# Mutating an antibody Fv against Csp1_11480

The target is the UPF0102 protein Csp1_11480 from Corynebacterium.

Target sequence: MDHHTATHSRNLRKVGASGEDTAAAWFTGRGYELLCRNYFTLRGEIDIILRTPESDPDHPALVFVEVKWRLDDRYGRGAEAVTPVKLAAMRHAAVRWLAENPRERTETLRFDVLDITEKEITHYEGVGEW

Starting Fv, each chain numbered sequentially: VH: EVQLVQSGAEVKKPGASVKVSCKASGYTFTDHGIYWVRQAPGQGLEWIGEINPKSGYKNFNEKFKSRATLTVDTSTSTAYLELSSLRSEDTAVYYCARRLSLGYWGQGTLVTVSS VL: DIQMTQSPSSLSASVGDRVTITCKASQNIYEFLAWFQQKPGKAPKGLIYSASSLQSGVPSRFSGSGSGTDFTLTISSLQPEDFATYYCQQKFNIPHTFGQGTKVEIK

Every structure here is a model, and every effect on binding is predicted from those models rather than measured.

## Round 1: light-chain S50H

We begin with light-chain S50H, and computed binding goes down. Ser50 in CDR-L2 hydrogen-bonds to the backbone of target Glu118. Histidine yields no reliable pose, perhaps because its ring needs more room. We keep the parent.

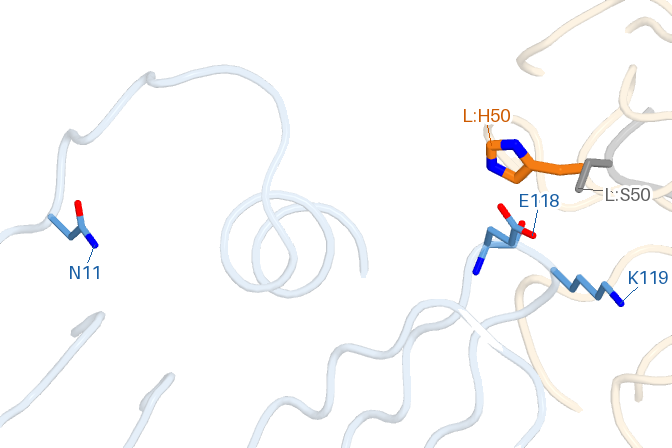
Light-chain S50H near target Glu118, with the old side chain gray, the new one orange and target residues blue. Dashes in these pictures mark polar contacts in a single prediction; some don't hold up in repeat predictions, and the text doesn't count them.

## Round 2: heavy-chain H32Y, light-chain F32Y

With heavy-chain H32Y and light-chain F32Y, the design ranks higher. In CDR-H1, tyrosine trades histidine's hydrogen bond to the target's Gly76 backbone for packing against Asp73 and Arg74. In CDR-L1, the ring leaves target Val15 but stays against Lys119, Glu120 and Ile121, and tyrosine adds a hydrogen bond to the Thr117 backbone. Either could explain the gain, and both enter the new parent.

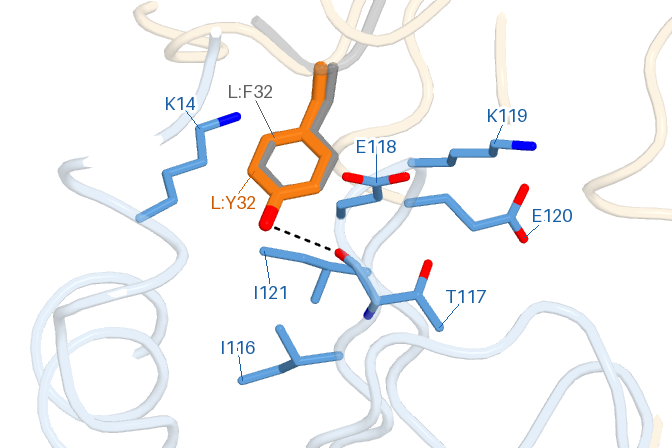
Light-chain F32Y beside target residues Thr117 to Ile121.

## Round 3: heavy-chain S101N

Heavy-chain S101N lowers predicted affinity sharply. Ser101 in CDR-H3 only grazes target Asp73, yet asparagine leaves the complex without a dependable model. So faint a contact doesn't explain the loss.

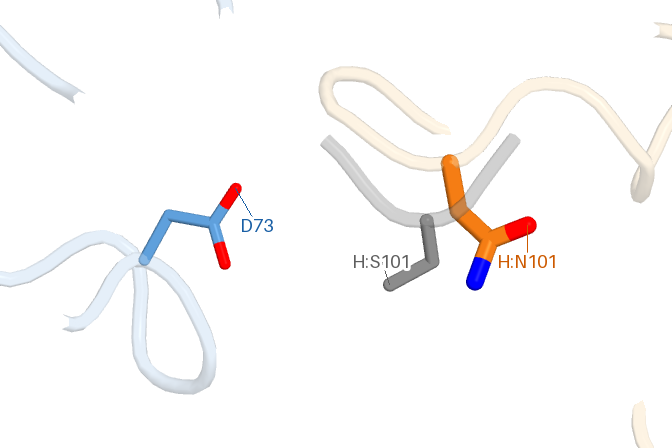
Heavy-chain S101N near target Asp73.

## Round 4: heavy-chain Y32T

Next is heavy-chain Y32T, which ranks far lower, with no trustworthy pose. Threonine is probably too short to replace the ring lying against target Asp73 and Arg74.

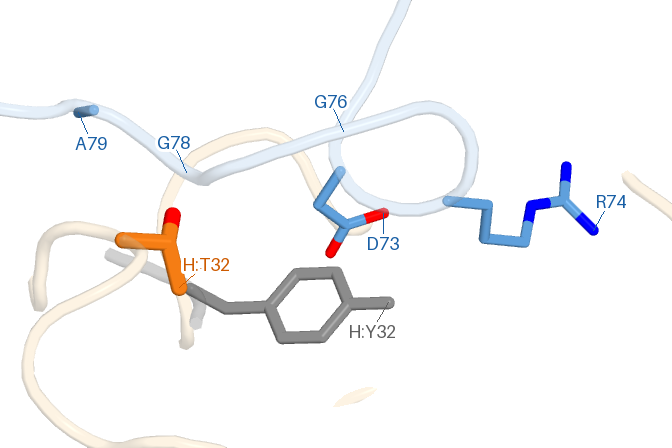
Heavy-chain Y32T near target Asp73 and Arg74.

## Round 5: heavy-chain L100I

Heavy-chain L100I is expected to be a much weaker binder. Leu100 in CDR-H3 packs against target Asp73 and Glu120, and its backbone hydrogen-bonds to Lys119. Isoleucine can't be placed with confidence; branching closer to the backbone may disturb that fit.

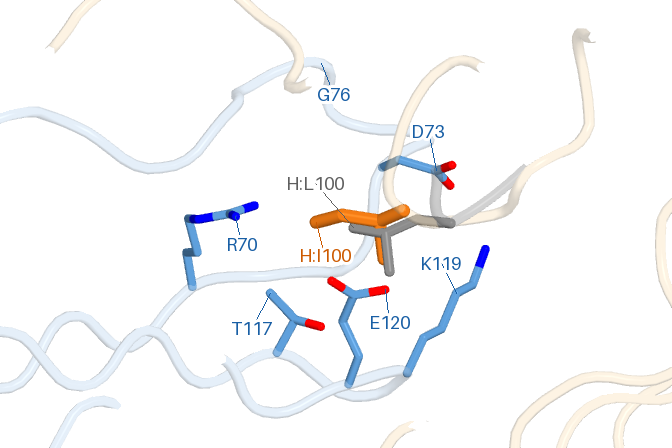
Heavy-chain L100I among target Asp73, Lys119 and Glu120.

## Round 6: heavy-chain R99K, light-chain N93D

Now we pair heavy-chain R99K with light-chain N93D, and computed binding goes up. In CDR-H3, lysine keeps arginine's salt bridge to target Glu120, hydrogen-bonds to Thr122 and no longer sits close to the positive Arg70. In CDR-L3, aspartate keeps asparagine's packing against target Trp26 and Arg30 and adds a salt bridge to Arg30. Better charge matching is plausible on both sides, though we can't divide the credit. This becomes the parent.

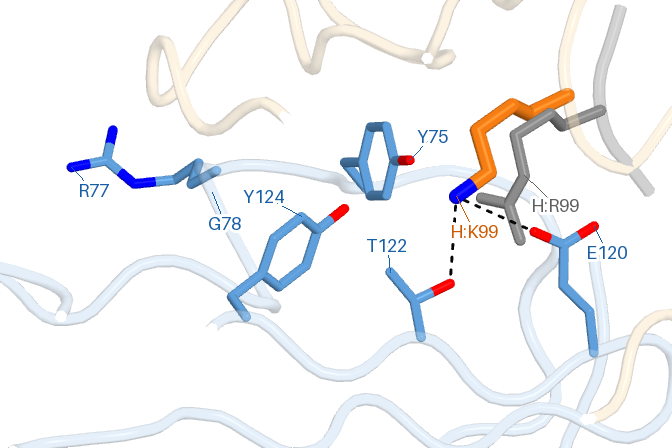
Heavy-chain R99K near target Glu120 and Thr122.

## Round 7: heavy-chain G33N, light-chain S52A

Predicted affinity is lower with heavy-chain G33N and light-chain S52A. Gly33 in CDR-H1 brushes target Tyr75, whereas asparagine hydrogen-bonds to Tyr124. Neither serine nor alanine at light-chain 52 holds a lasting contact. The contacts don't explain the drop, and the parent stands.

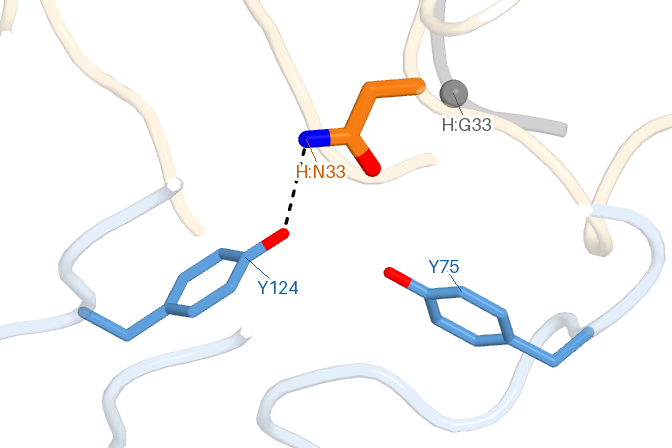
Heavy-chain G33N near target Tyr75 and Tyr124.

## Round 8: heavy-chain K54I, light-chain F92Y

Heavy-chain K54I with light-chain F92Y ranks about level with the parent. Isoleucine in CDR-H2 gives up lysine's hydrogen bond to the target's Gly76 backbone. Tyrosine in CDR-L3 preserves the contacts with target Trp26 and Ile121 and adds packing against Arg30. The effects may be small or may cancel; neither mutation is kept.

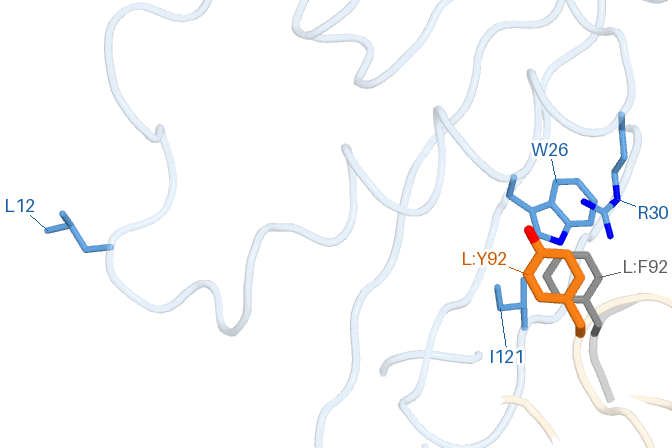
Light-chain F92Y near target Trp26, Arg30 and Ile121.

## Round 9: heavy-chain Y57F

After heavy-chain Y57F, computed binding is essentially unchanged. This CDR-H2 ring loses its hydrogen bond to the target's Val82 backbone and its packing against Glu80 and Ala81, but still rests on Tyr124 and Val127. The ring seems to matter more than the hydroxyl. The parent retains tyrosine.

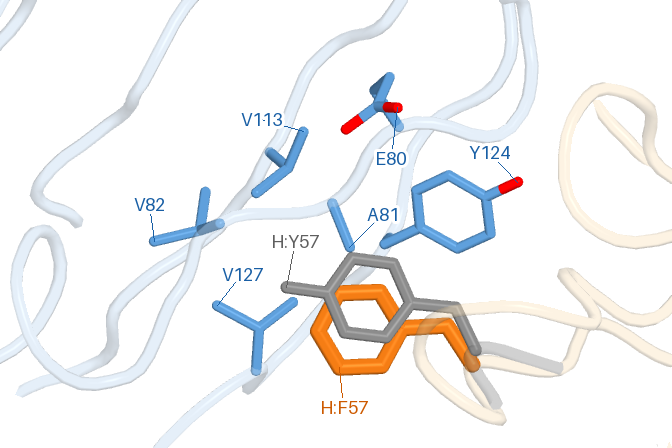
Heavy-chain Y57F near target Val82, Tyr124 and Val127.

## Round 10: heavy-chain G33S, light-chain Y32F

Combining heavy-chain G33S and light-chain Y32F gives what is expected to be a weaker binder. Serine just reaches target Tyr124, where glycine skimmed Tyr75. Phenylalanine adds packing against target Asn11 and Val15 but forfeits the hydrogen bond to Thr117. Either mutation could be responsible.

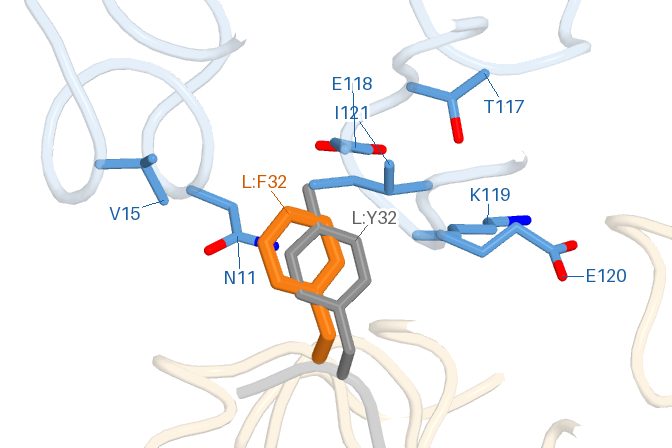
Light-chain Y32F near target Asn11, Val15 and Thr117.

## Round 11: heavy-chain Y32F and N59D

Heavy-chain Y32F and N59D leave predicted affinity about where it was. Phenylalanine packs against target Asp73 and Arg74 as tyrosine does, suggesting that the ring is what counts here. In CDR-H2, aspartate loses asparagine's hydrogen bond to the target's His123 backbone and its packing against Tyr124, while heavy-chain Tyr57 shifts toward target Glu125. We keep the parent.

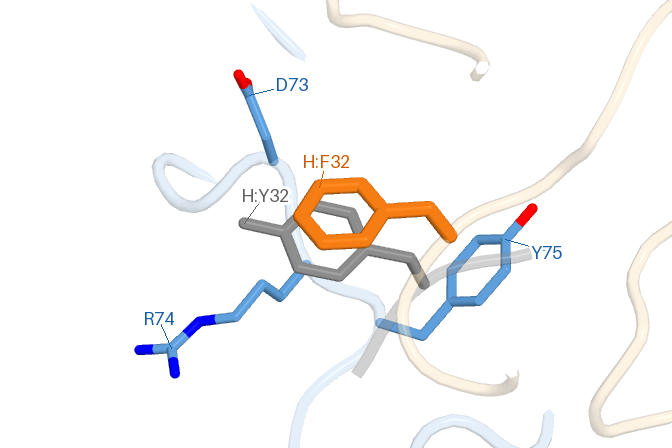
Heavy-chain Y32F beside target Asp73 and Arg74.

## Round 12: heavy-chain K54L, light-chain E31D

The ranking hardly moves with heavy-chain K54L and light-chain E31D. Leucine drops the hydrogen bond to target Gly76 and only grazes Glu80. In CDR-L1, aspartate forms salt bridges to target Arg13 and Lys14, where glutamate had no stable partner. New salt bridges don't guarantee a net gain, and neither mutation goes forward.

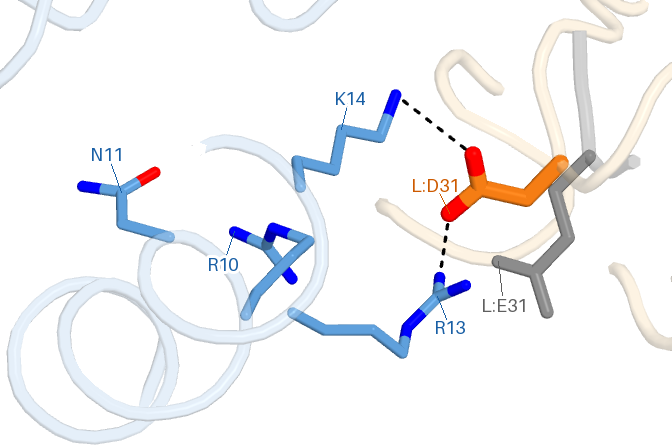
Light-chain E31D near target Arg13 and Lys14.

## Round 13: heavy-chain N52I, light-chain Y32F

When heavy-chain N52I accompanies light-chain Y32F, computed binding goes down. Asn52 in CDR-H2 packs against target Tyr75 and hydrogen-bonds to Glu80; nonpolar isoleucine leans on Tyr124 instead. Phenylalanine again loses the bond to target Thr117. Both variants that remove this hydroxyl rank lower, which suggests it is useful, though neither isolates it.

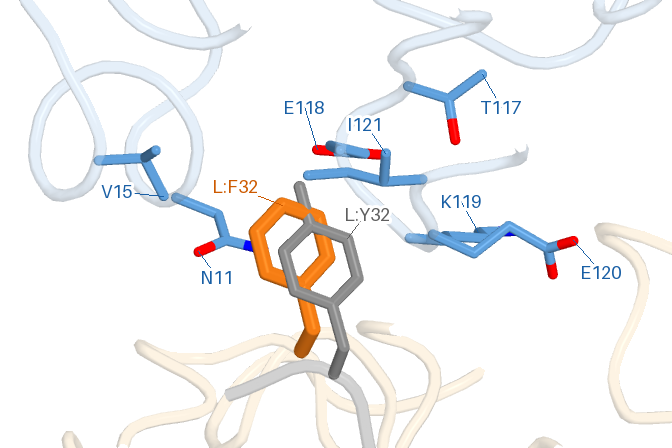
Light-chain Y32F beside target residues Thr117 to Ile121.

## Round 14: light-chain H96R

Light-chain H96R is expected to be a stronger binder. His96 in CDR-L3 simply packs against target Glu120. Arginine, longer and reliably positive, adds a salt bridge to it and hydrogen bonds to Thr122 and the Ile121 backbone. Heavy-chain Tyr35 also gains a hydrogen bond to target Glu120. This network likely explains the gain, and we have a new parent.

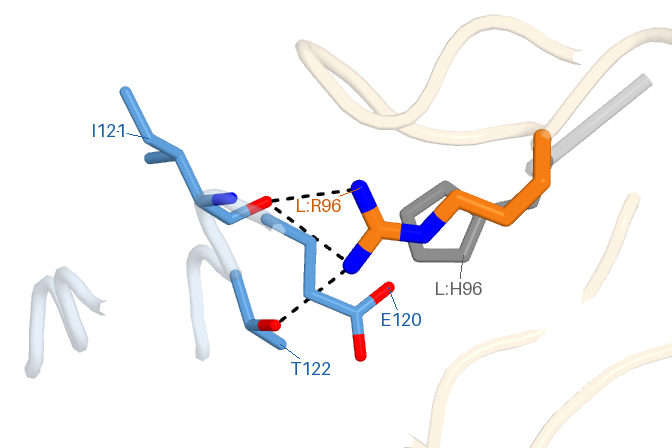
Light-chain H96R beside target Glu120, Ile121 and Thr122.

## Round 15: light-chain Y30D

With light-chain Y30D, predicted affinity is far lower, and no convincing pose emerges. Tyr30 in CDR-L1 has no persistent target contact in the parent, so the contacts offer no explanation.

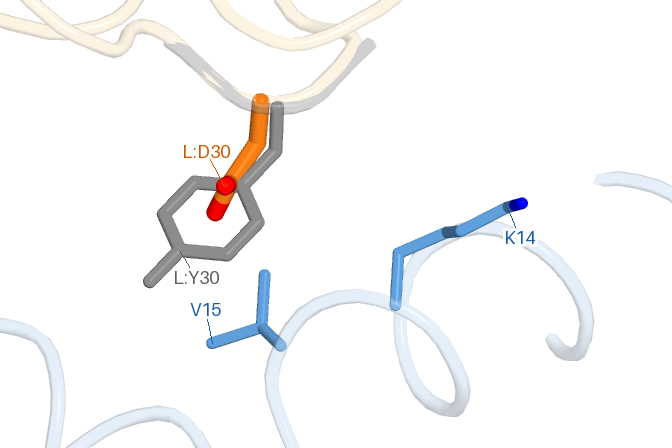
Light-chain Y30D laid onto the parent's pose, near target Lys14 and Val15.

## Round 16: heavy-chain L100K

Heavy-chain L100K ranks lower. Leucine packs against target Asp73, Lys119 and Glu120. Lysine gains a salt bridge to target Asp115 but approaches the positive Arg70, and heavy-chain Lys99 loses its salt bridge to target Glu120. Those costs apparently outweigh the new pairing.

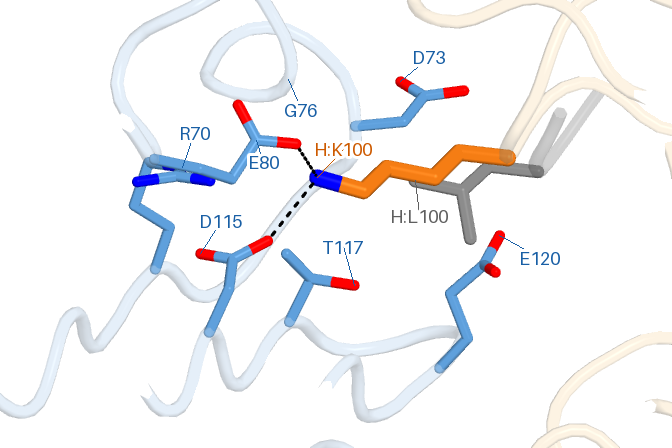
Heavy-chain L100K among target Arg70, Asp115 and Glu120.

## Round 17: light-chain Y30R and D93R

Light-chain Y30R and D93R send computed binding steeply down, and the pose becomes uncertain. Arginine at 93 replaces the salt-bridge partner of target Arg30 with a like charge, a plausible penalty. But losing light-chain Tyr30 was already costly on its own, so we can't assign the blame.

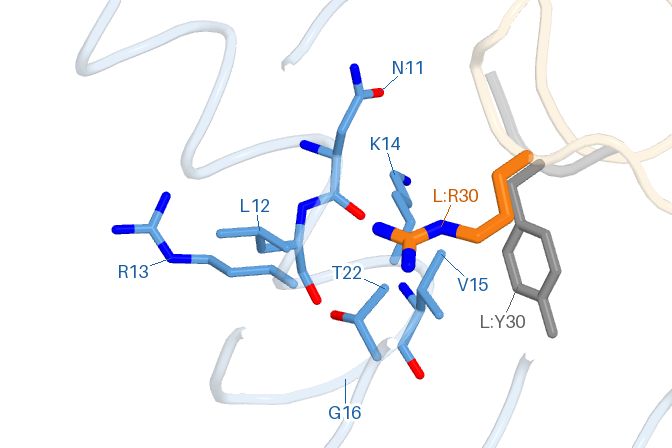
Light-chain Y30R laid onto the parent's pose, near target Arg13, Lys14 and Val15.

## The resulting design

The best design comes from round 14 and carries heavy-chain H32Y and R99K with light-chain F32Y, N93D and H96R. It ranks far higher than the start, and its predicted interface is moderately confident.

Final sequence: VH: EVQLVQSGAEVKKPGASVKVSCKASGYTFTDYGIYWVRQAPGQGLEWIGEINPKSGYKNFNEKFKSRATLTVDTSTSTAYLELSSLRSEDTAVYYCARKLSLGYWGQGTLVTVSS VL: DIQMTQSPSSLSASVGDRVTITCKASQNIYEYLAWFQQKPGKAPKGLIYSASSLQSGVPSRFSGSGSGTDFTLTISSLQPEDFATYYCQQKFDIPRTFGQGTKVEIK

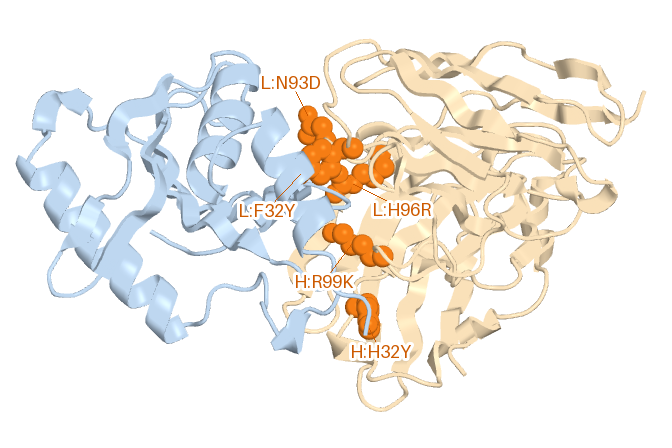
The final complex, with the target pale blue, the binder pale orange and the mutated side chains as orange spheres.

## What this target wants

The predictions favor a binder centered on target residues Thr117 to Tyr124, above all Glu120. That glutamate pairs with heavy-chain Lys99 and light-chain Lys91 and Arg96, with Arg96 the one gain isolated in a single mutation. Around it, the models favor leucine at heavy-chain 100, a small serine at light-chain 50 and, less certainly, tyrosine's hydroxyl at light-chain 32.

Farther out, they favor aromatic rings: heavy-chain 32 against target Asp73 and Arg74, heavy-chain 57 against Tyr124 and Val127, and light-chain 92 against Trp26 and Ile121. Tyrosine or phenylalanine appears to serve at each. Aspartate at light-chain 93 seems to suit target Arg30.

The predictions argue against positive charge close to target Arg70 or Arg30, and against isoleucine or lysine at heavy-chain 100. They also favor leaving heavy-chain Ser101, light-chain Tyr30 and, more tentatively, heavy-chain Gly33 and Asn52 alone. Even a residue with little target contact can be costly to change.